Client: Which surface of this bacterial NUDIX domain-containing protein does the minibinder cover?

Target: MRREFSAGAVVVRRMRGRWWIALVRPRREHHRPEVWALPKGQLDPGERPLEAALREVREETGLRARGEHKLGDVRYVYTWDGERIFKVVSFFLLQATGGRLGDLPPGMEIEVAETRWVPLAEAPSRLSYGGEKQMARQAVDALAGVPPAAASR

Starting binder: NENEIVTLWFPVGGKEASLKMTEKQLDQVLDTYEQNEDSFYFVIDGQRYLLYPEKDKVVLYNLTTDEIVAEF

In silico complex, binder last:
């Protein structure tokens, strides 16, 4: 059985008095219905999960971000190409600090079809995967529990 | 901590199912699971389970007791 480790983020920005989240529509071959997902990807060798989350946000959204708040892990089992896989994705709550959404590094257009800001409160309904919906709900709760002065800092 | 509750996600025929379990039970699933196309087989605490898609849902069936135990 192969173990895969990935990291990703609920990456947010406060705009017009509301929290917004950046979502990704992966480019999918062959048919399949559009999906909306959190930015995420596999850890590089020697990379810690937070480092991978920050890198994947840059690569898949064009945003620079900061933060260290771990939301949790999403765990999957499946078989791919005859191999049993256990996948763990560590998700972080990050704040965008720069970059323009959609300004992807060269070559990432082949993997990312679209990026979009949406109101954070809408993320659970807009995301396609149940585990990522749960991460978005946790982010909503974490930011709702923060006093407005702390949230604006 | 083997008593901590975790959620395990299964992609099932274009749908999803999720099960809450202890980390000890997760280890049992990881040791025993088999996937055939869109169906999963696994063992938890001596009980045999089949997780499979139907037209509008995903079904968790206990093969040991011959009962449907959950639908998704």
């Amino acid at each position: 059985m192969r173990r895969e480790f990935s990291a990703g983020a609920v990456v947010v920005r406060r705009m017009r008095g509301r929290w917004w989240i950046a979502l990704v529509r992966p480019r999918r071959e062959h048919h399949r219905p559009e999906v909306w997902a959190l930015p995420k990807g596999q850890l590089d060798p020697g990379e810690r999960p937070l480092e991978a989350a920050l890198r994947e946000v840059r690569e898949e959204t064009g945003l620079r971000a900061r933060g260290e708040h771990k939301l949790g892990d999403v765990r999957y089992v499946y078989t791919w190409d005859g191999e049993r896989i256990f996948k763990v994705v560590s998700f972080f709550l990050l704040q965008a600090t720069g970059g323009r959404l959609g300004d992807l590094p060269p070559g990432m257009e082949i993997e990312v079809a679209e990026t979009r800001w949406v109101p954070l409160a809408e993320a659970p309904s807009r995301l396609s995967y149940g585990g990522e919906k749960q991460m978005a709900r946790q982010a909503v709760d974490a930011l709702a529990g923060v006093p407005p002065a702390a949230a604006s800092r | 901590n083997e008593n901590e509750i975790v959620t395990l996600w299964f992609p099932v025929g274009g749908k999803e199912a999720s099960l809450k379990m202890t980390e000890k039970q997760l280890d049992q699933v990881l040791d025993t699971y088999e996937q055939n196309e869109d169906s999963f087989y696994f063992v938890i605490d001596g009980q045999r389970y089949l997780l499979y898609p139907e037209k509008d849902k995903v079904v968790l069936y206990n093969l040991t007791t011959d009962e449907i135990v959950a639908e998704f």

Consultant: Mainly the target strand from R75 to T79, with nearby M1, R84, F86, G130 and G131. Binder W9 pairs its backbone with target R75 and V77. All structures and binding effects here are computed, not measured.

Client: What does K55D do? Binder K55 sits in a loop with no lasting target contact.

Consultant: It is predicted to be tolerated, with binding about unchanged. Aspartate finds no partner either, which probably explains the indifference to charge. The parent sequence, our best so far, stays.

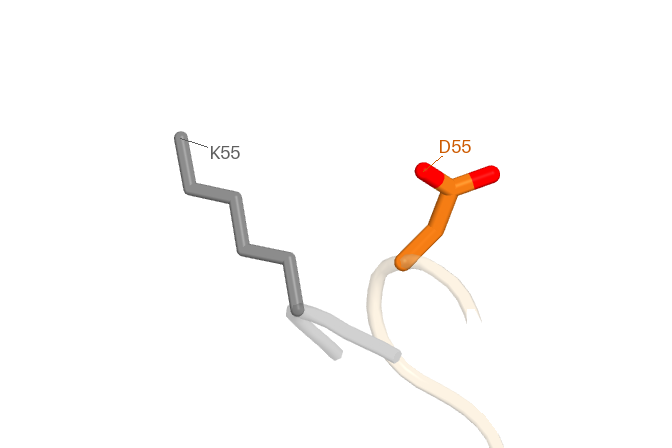
K55D, with the old side chain gray and the new orange; target residues, otherwise blue, are too distant to appear. Each close-up shows one of several predicted models, with close polar atoms joined by dashes; only those that persist from model to model count as bonds in the text.

Client: And T7W, in the first strand, where threonine grazes target R75?

Consultant: Computed binding goes down. Tryptophan also only grazes R75, so the contacts leave the loss unexplained.

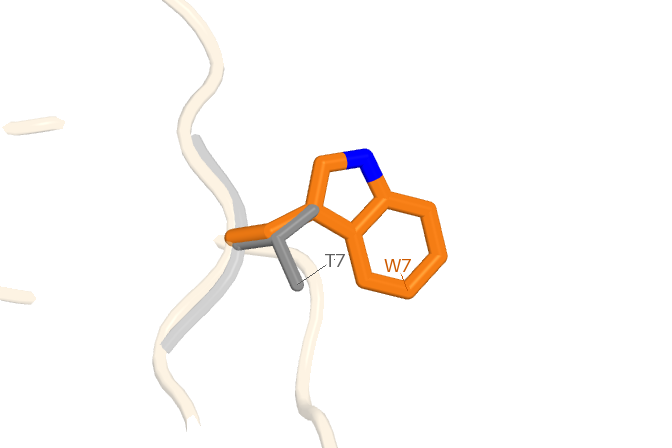
T7W, with no target residue near enough to show.

Client: What about L8M/L26V/L30E? Binder L8 lies against target R75, Y76 and V77. The two helix leucines touch target F86, and L30 also meets target M1 and R84.

Consultant: This candidate is far inferior by the score. Binder M8 adds target F86, and binder E30 and E23 form salt bridges with target R3 and R75 respectively, but the backbone hydrogen bond from position 30 to target R84 disappears. Charge in a greasy patch may be costly, though no edit is isolated.

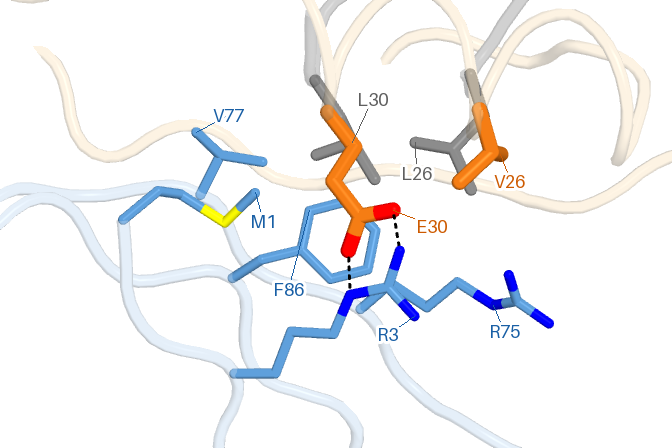
L30E and L26V beside target M1, R3, R75, V77 and F86.

Client: How about L8S/W9M/F40L? Besides L8's strand contacts, binder W9 rests on target R75, Y76, G130 and G131, and binder F40 on target V77 and Y78.

Consultant: It is predicted to bind more weakly. Binder M9 keeps the backbone pairing but packs only against target Y76, while binder S8 and L40 make glancing contact. Strand pairing seems to need side-chain packing around it.

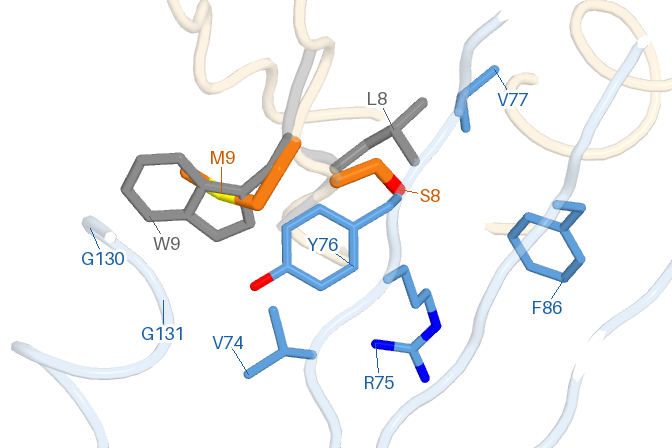
W9M and L8S near target R75, Y76, V77, G130 and G131.

Client: And Y33W? This loop tyrosine contacts target M1, V77 and R84, and hydrogen-bonds to the backbone of target Y78 and I85.

Consultant: The edit is predicted to be advantageous and enters the parent sequence. Tryptophan gives up those two bonds but adds packing against target Y78, although binder L30 loses its bond to target R84. Nonpolar contact may be worth more here than the hydroxyl's bonds.

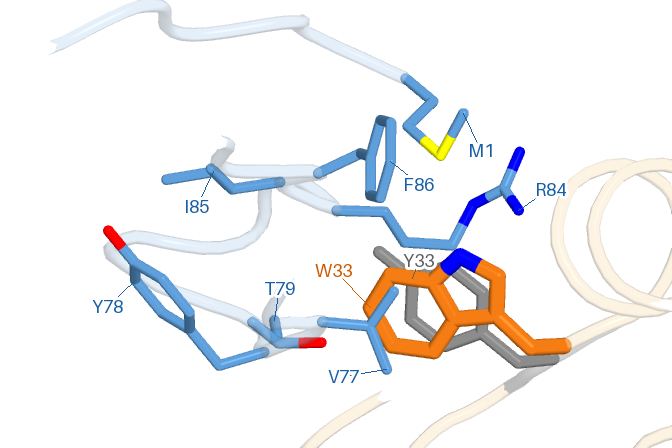
Y33W among target M1, V77, Y78, R84 and I85.

Client: What of T7Q/E16T/F40E? Binder T7 brushes target R75, E16 bonds to the backbone of target G130, and F40 covers target V77 and Y78.

Consultant: It is inferior by the score. Binder Q7 bonds to target Q134 and binder E34 pairs with target R3, but positions 16 and 40 disengage, and binder F10 and W33 lose contacts. The new polar links apparently cannot compensate.

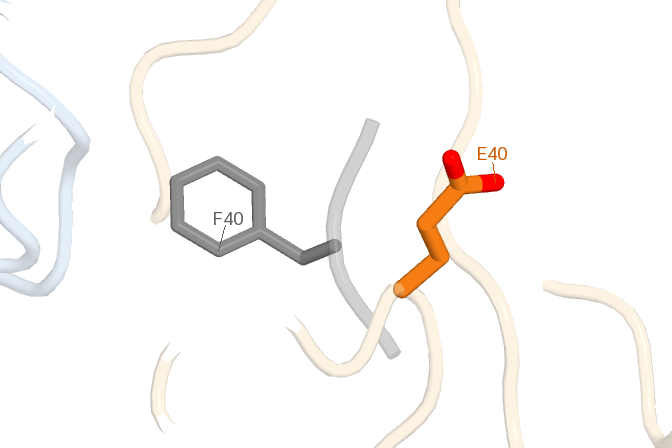
F40E, with the old binder overlaid on the new pose and no target residue within range.

Client: What about L30V alone, where leucine touches target M1 and F86?

Consultant: Predicted binding weakens. Valine keeps both neighbours, so the cause is unclear; a shorter, beta-branched residue may fit less snugly or suit the helix less.

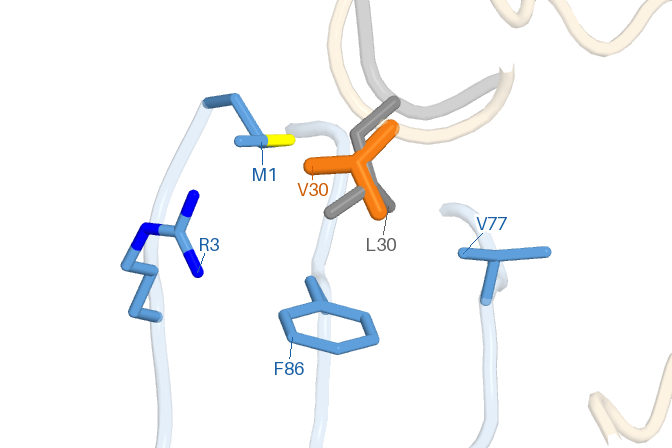
L30V facing target M1, R3, V77 and F86.

Client: And P11I? This first-strand proline leans on target Y78.

Consultant: Computed binding is about level, so the parent sequence keeps proline. Isoleucine has no steady contact, suggesting that this touch contributes little.

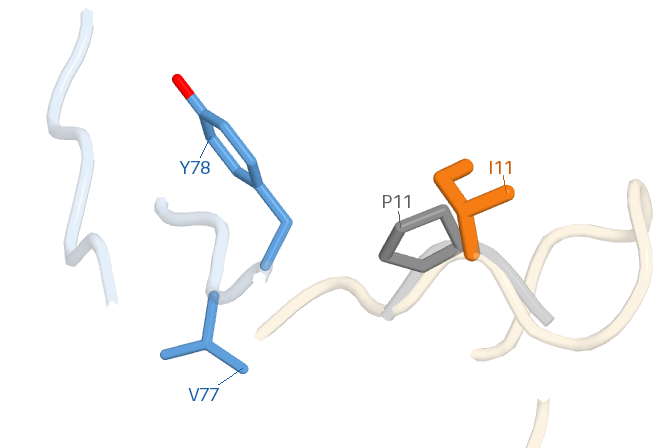
P11I near target V77 and Y78.

Client: How does L8R/W9V/E16D fare? Binder L8 and W9 line the target strand, while E16 bonds to target G130.

Consultant: It is far inferior by the score, and no reliable bound arrangement emerges, so new contacts cannot be read. Adding charge and removing a large ring plausibly disrupts the central packing.

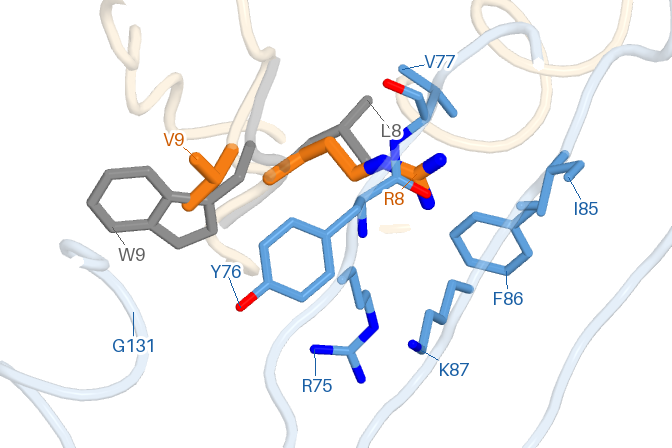
W9V and L8R overlaid on the earlier pose, near target R75, Y76, V77, F86 and G131.

Client: What about W33F/F40M/K55G? Binder W33 touches target M1, V77, Y78 and R84, binder F40 touches target V77 and Y78, and K55 has no stable partner.

Consultant: This candidate is predicted to bind more tightly and becomes the parent sequence. Binder F33 keeps tryptophan's contacts, M40 retains only target Y78, and binder L30 now reaches target V77. The hydrophobic cluster may settle better, but no single edit can take the credit.

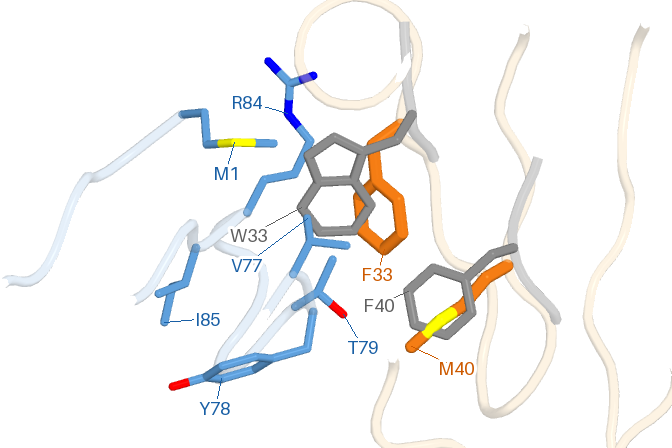
W33F and F40M against target M1, V77, Y78 and R84.

Client: And P11I/L30V/Q35E? Binder P11 meets target Y78, L30 meets target M1, V77 and F86, and Q35 hydrogen-bonds to target T79.

Consultant: Computed binding drops sharply. Binder E35 preserves its bonds and I11 moves to target Y76, but V30 keeps only target F86 and binder M40 leaves target Y78. Since L30V is unfavorable alone, it probably contributes.

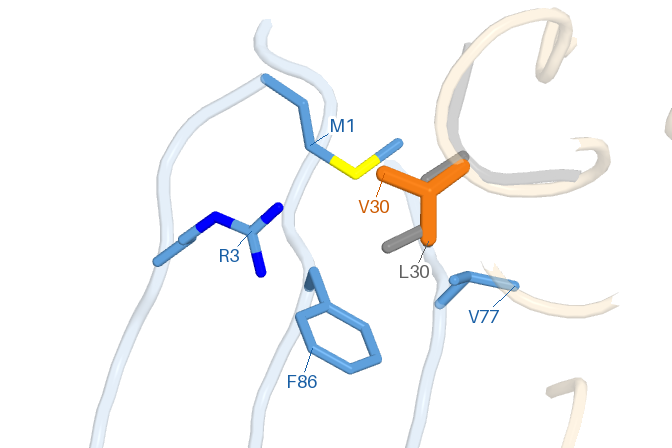
L30V with target M1, R3, V77 and F86.

Client: What does F10I/K15L/L26A do? Binder F10 sits against target V77 and L26 against target F86; K15 has no regular contact.

Consultant: It is predicted to be very damaging. Binder I10 scarcely reaches target V77, and neither A26 nor L15 engages the target. Despite some gains elsewhere, shrinking two hydrophobic residues likely loosens the interface.

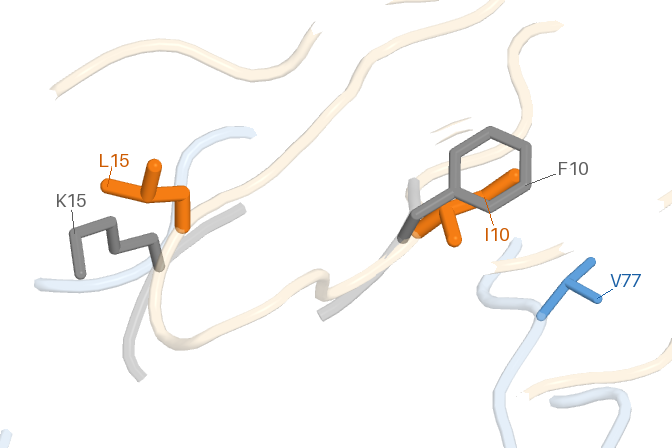
F10I and K15L, shown with target V77.

Client: And F33Y, where the ring lies among target M1, V77, Y78 and R84?

Consultant: Computed binding falls. Tyrosine keeps those contacts, but binder M40 loses target Y78. The only addition is a hydroxyl, which finds no target partner here, so the site seems to prefer a ring without one.

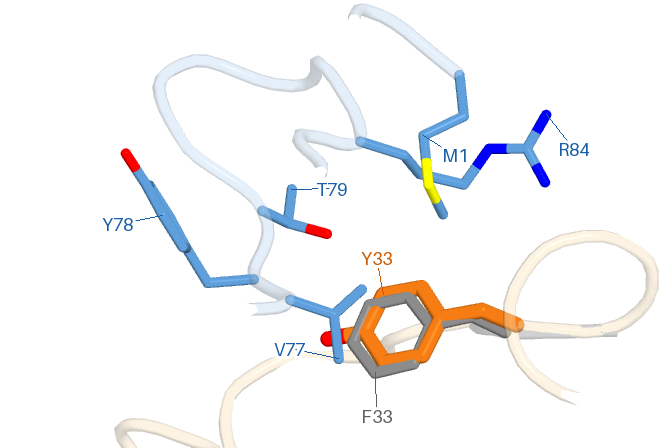
F33Y amid target M1, V77, Y78, T79 and R84.

Client: How about F10H, changing the ring that touches target V77?

Consultant: It is predicted to bind far more weakly, with no dependable placement on the target. Polar histidine may be a poor match for valine, or may unsettle the binder's own core.

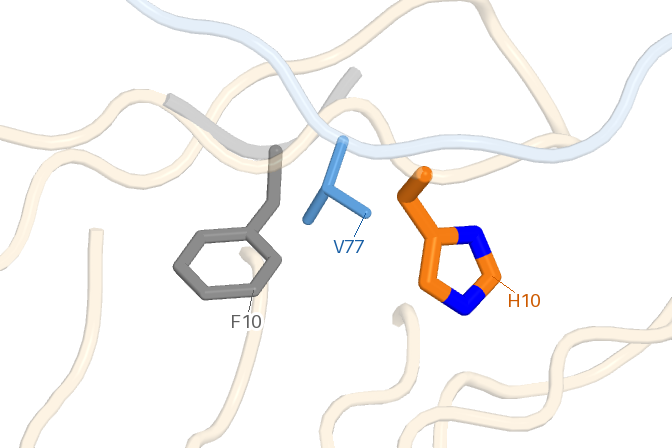
F10H overlaid on the earlier pose, beside target V77.

Client: What of P11L/L26D/F33E? Binder P11 touches target Y78, L26 touches target F86, and F33 occupies the site around target V77 and R84.

Consultant: This candidate is much inferior by the score. The binder shifts: its L11 gains strand contacts and its D26 and E23 form salt bridges with target R75, but E33 disengages and Q35 loses part of its hold on target T79. Carboxylates seem poor substitutes for hydrophobic packing.

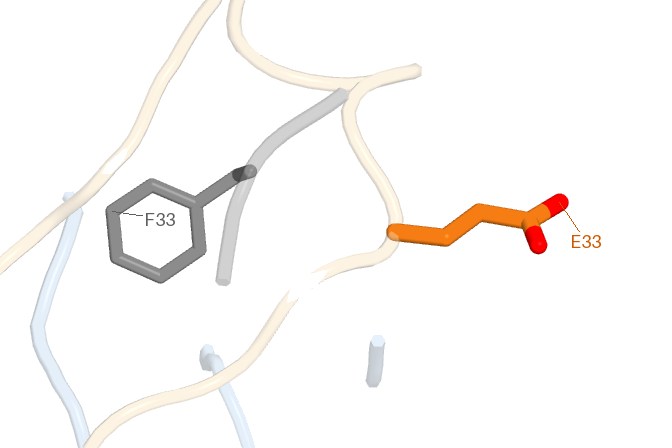
F33E, with the old binder overlaid on the new pose and no target residue close enough to show.

Client: And T7E/F33L/M40F? Binder T7 skims target R75, F33 contacts target M1, V77, Y78 and R84, and M40 touches target Y78.

Consultant: Computed binding goes down steeply. Binder E7 bonds to target Q134 and F40 reaches target V77, but L33 no longer packs against target Y78 or R84, and binder L30 loses target V77. The missing ring at 33 is a plausible cause, though not isolated.

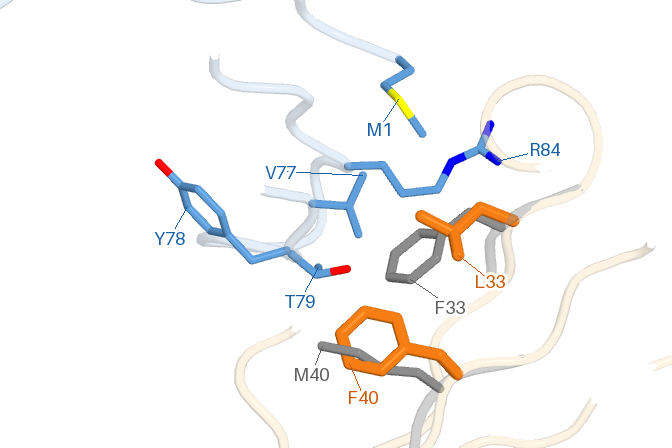
F33L and M40F near target M1, V77, Y78, T79 and R84.

Client: Which design is best overall?

Consultant: The one carrying Y33F/F40M/K55G, far superior to the start by the score and with a confidently modelled interface: NENEIVTLWFPVGGKEASLKMTEKQLDQVLDTFEQNEDSMYFVIDGQRYLLYPEGDKVVLYNLTTDEIVAEF

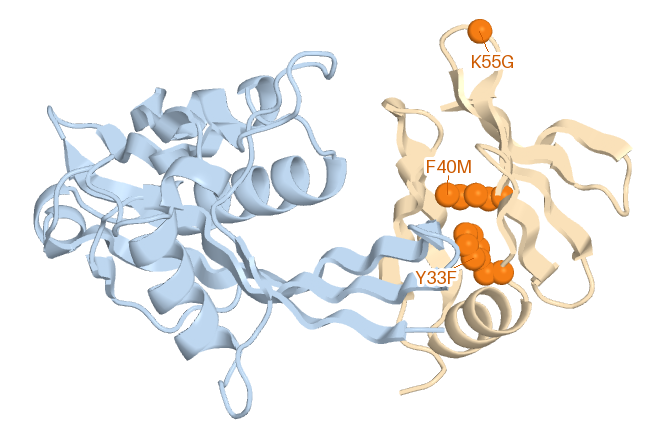
The final complex, target pale blue and binder pale orange, with side chains changed by Y33F/F40M/K55G as orange spheres.

Client: So what does this target want from a binder?

Consultant: The predictions favor a strand paired with target R75 and V77, supported by hydrophobic binder L8, W9 and F10. They favor leucines at binder 26 and 30 over target F86, and an aromatic ring without a hydroxyl at 33, best as phenylalanine alongside M40. Binder E16 and Q35 supply hydrogen bonds to target G130 and T79, though their separate worth is untested, while binder 11 and 55 look more permissive. Avoid tryptophan at 7, histidine at 10 and valine at 30, and avoid trading hydrophobic packing for charge, even when salt bridges form.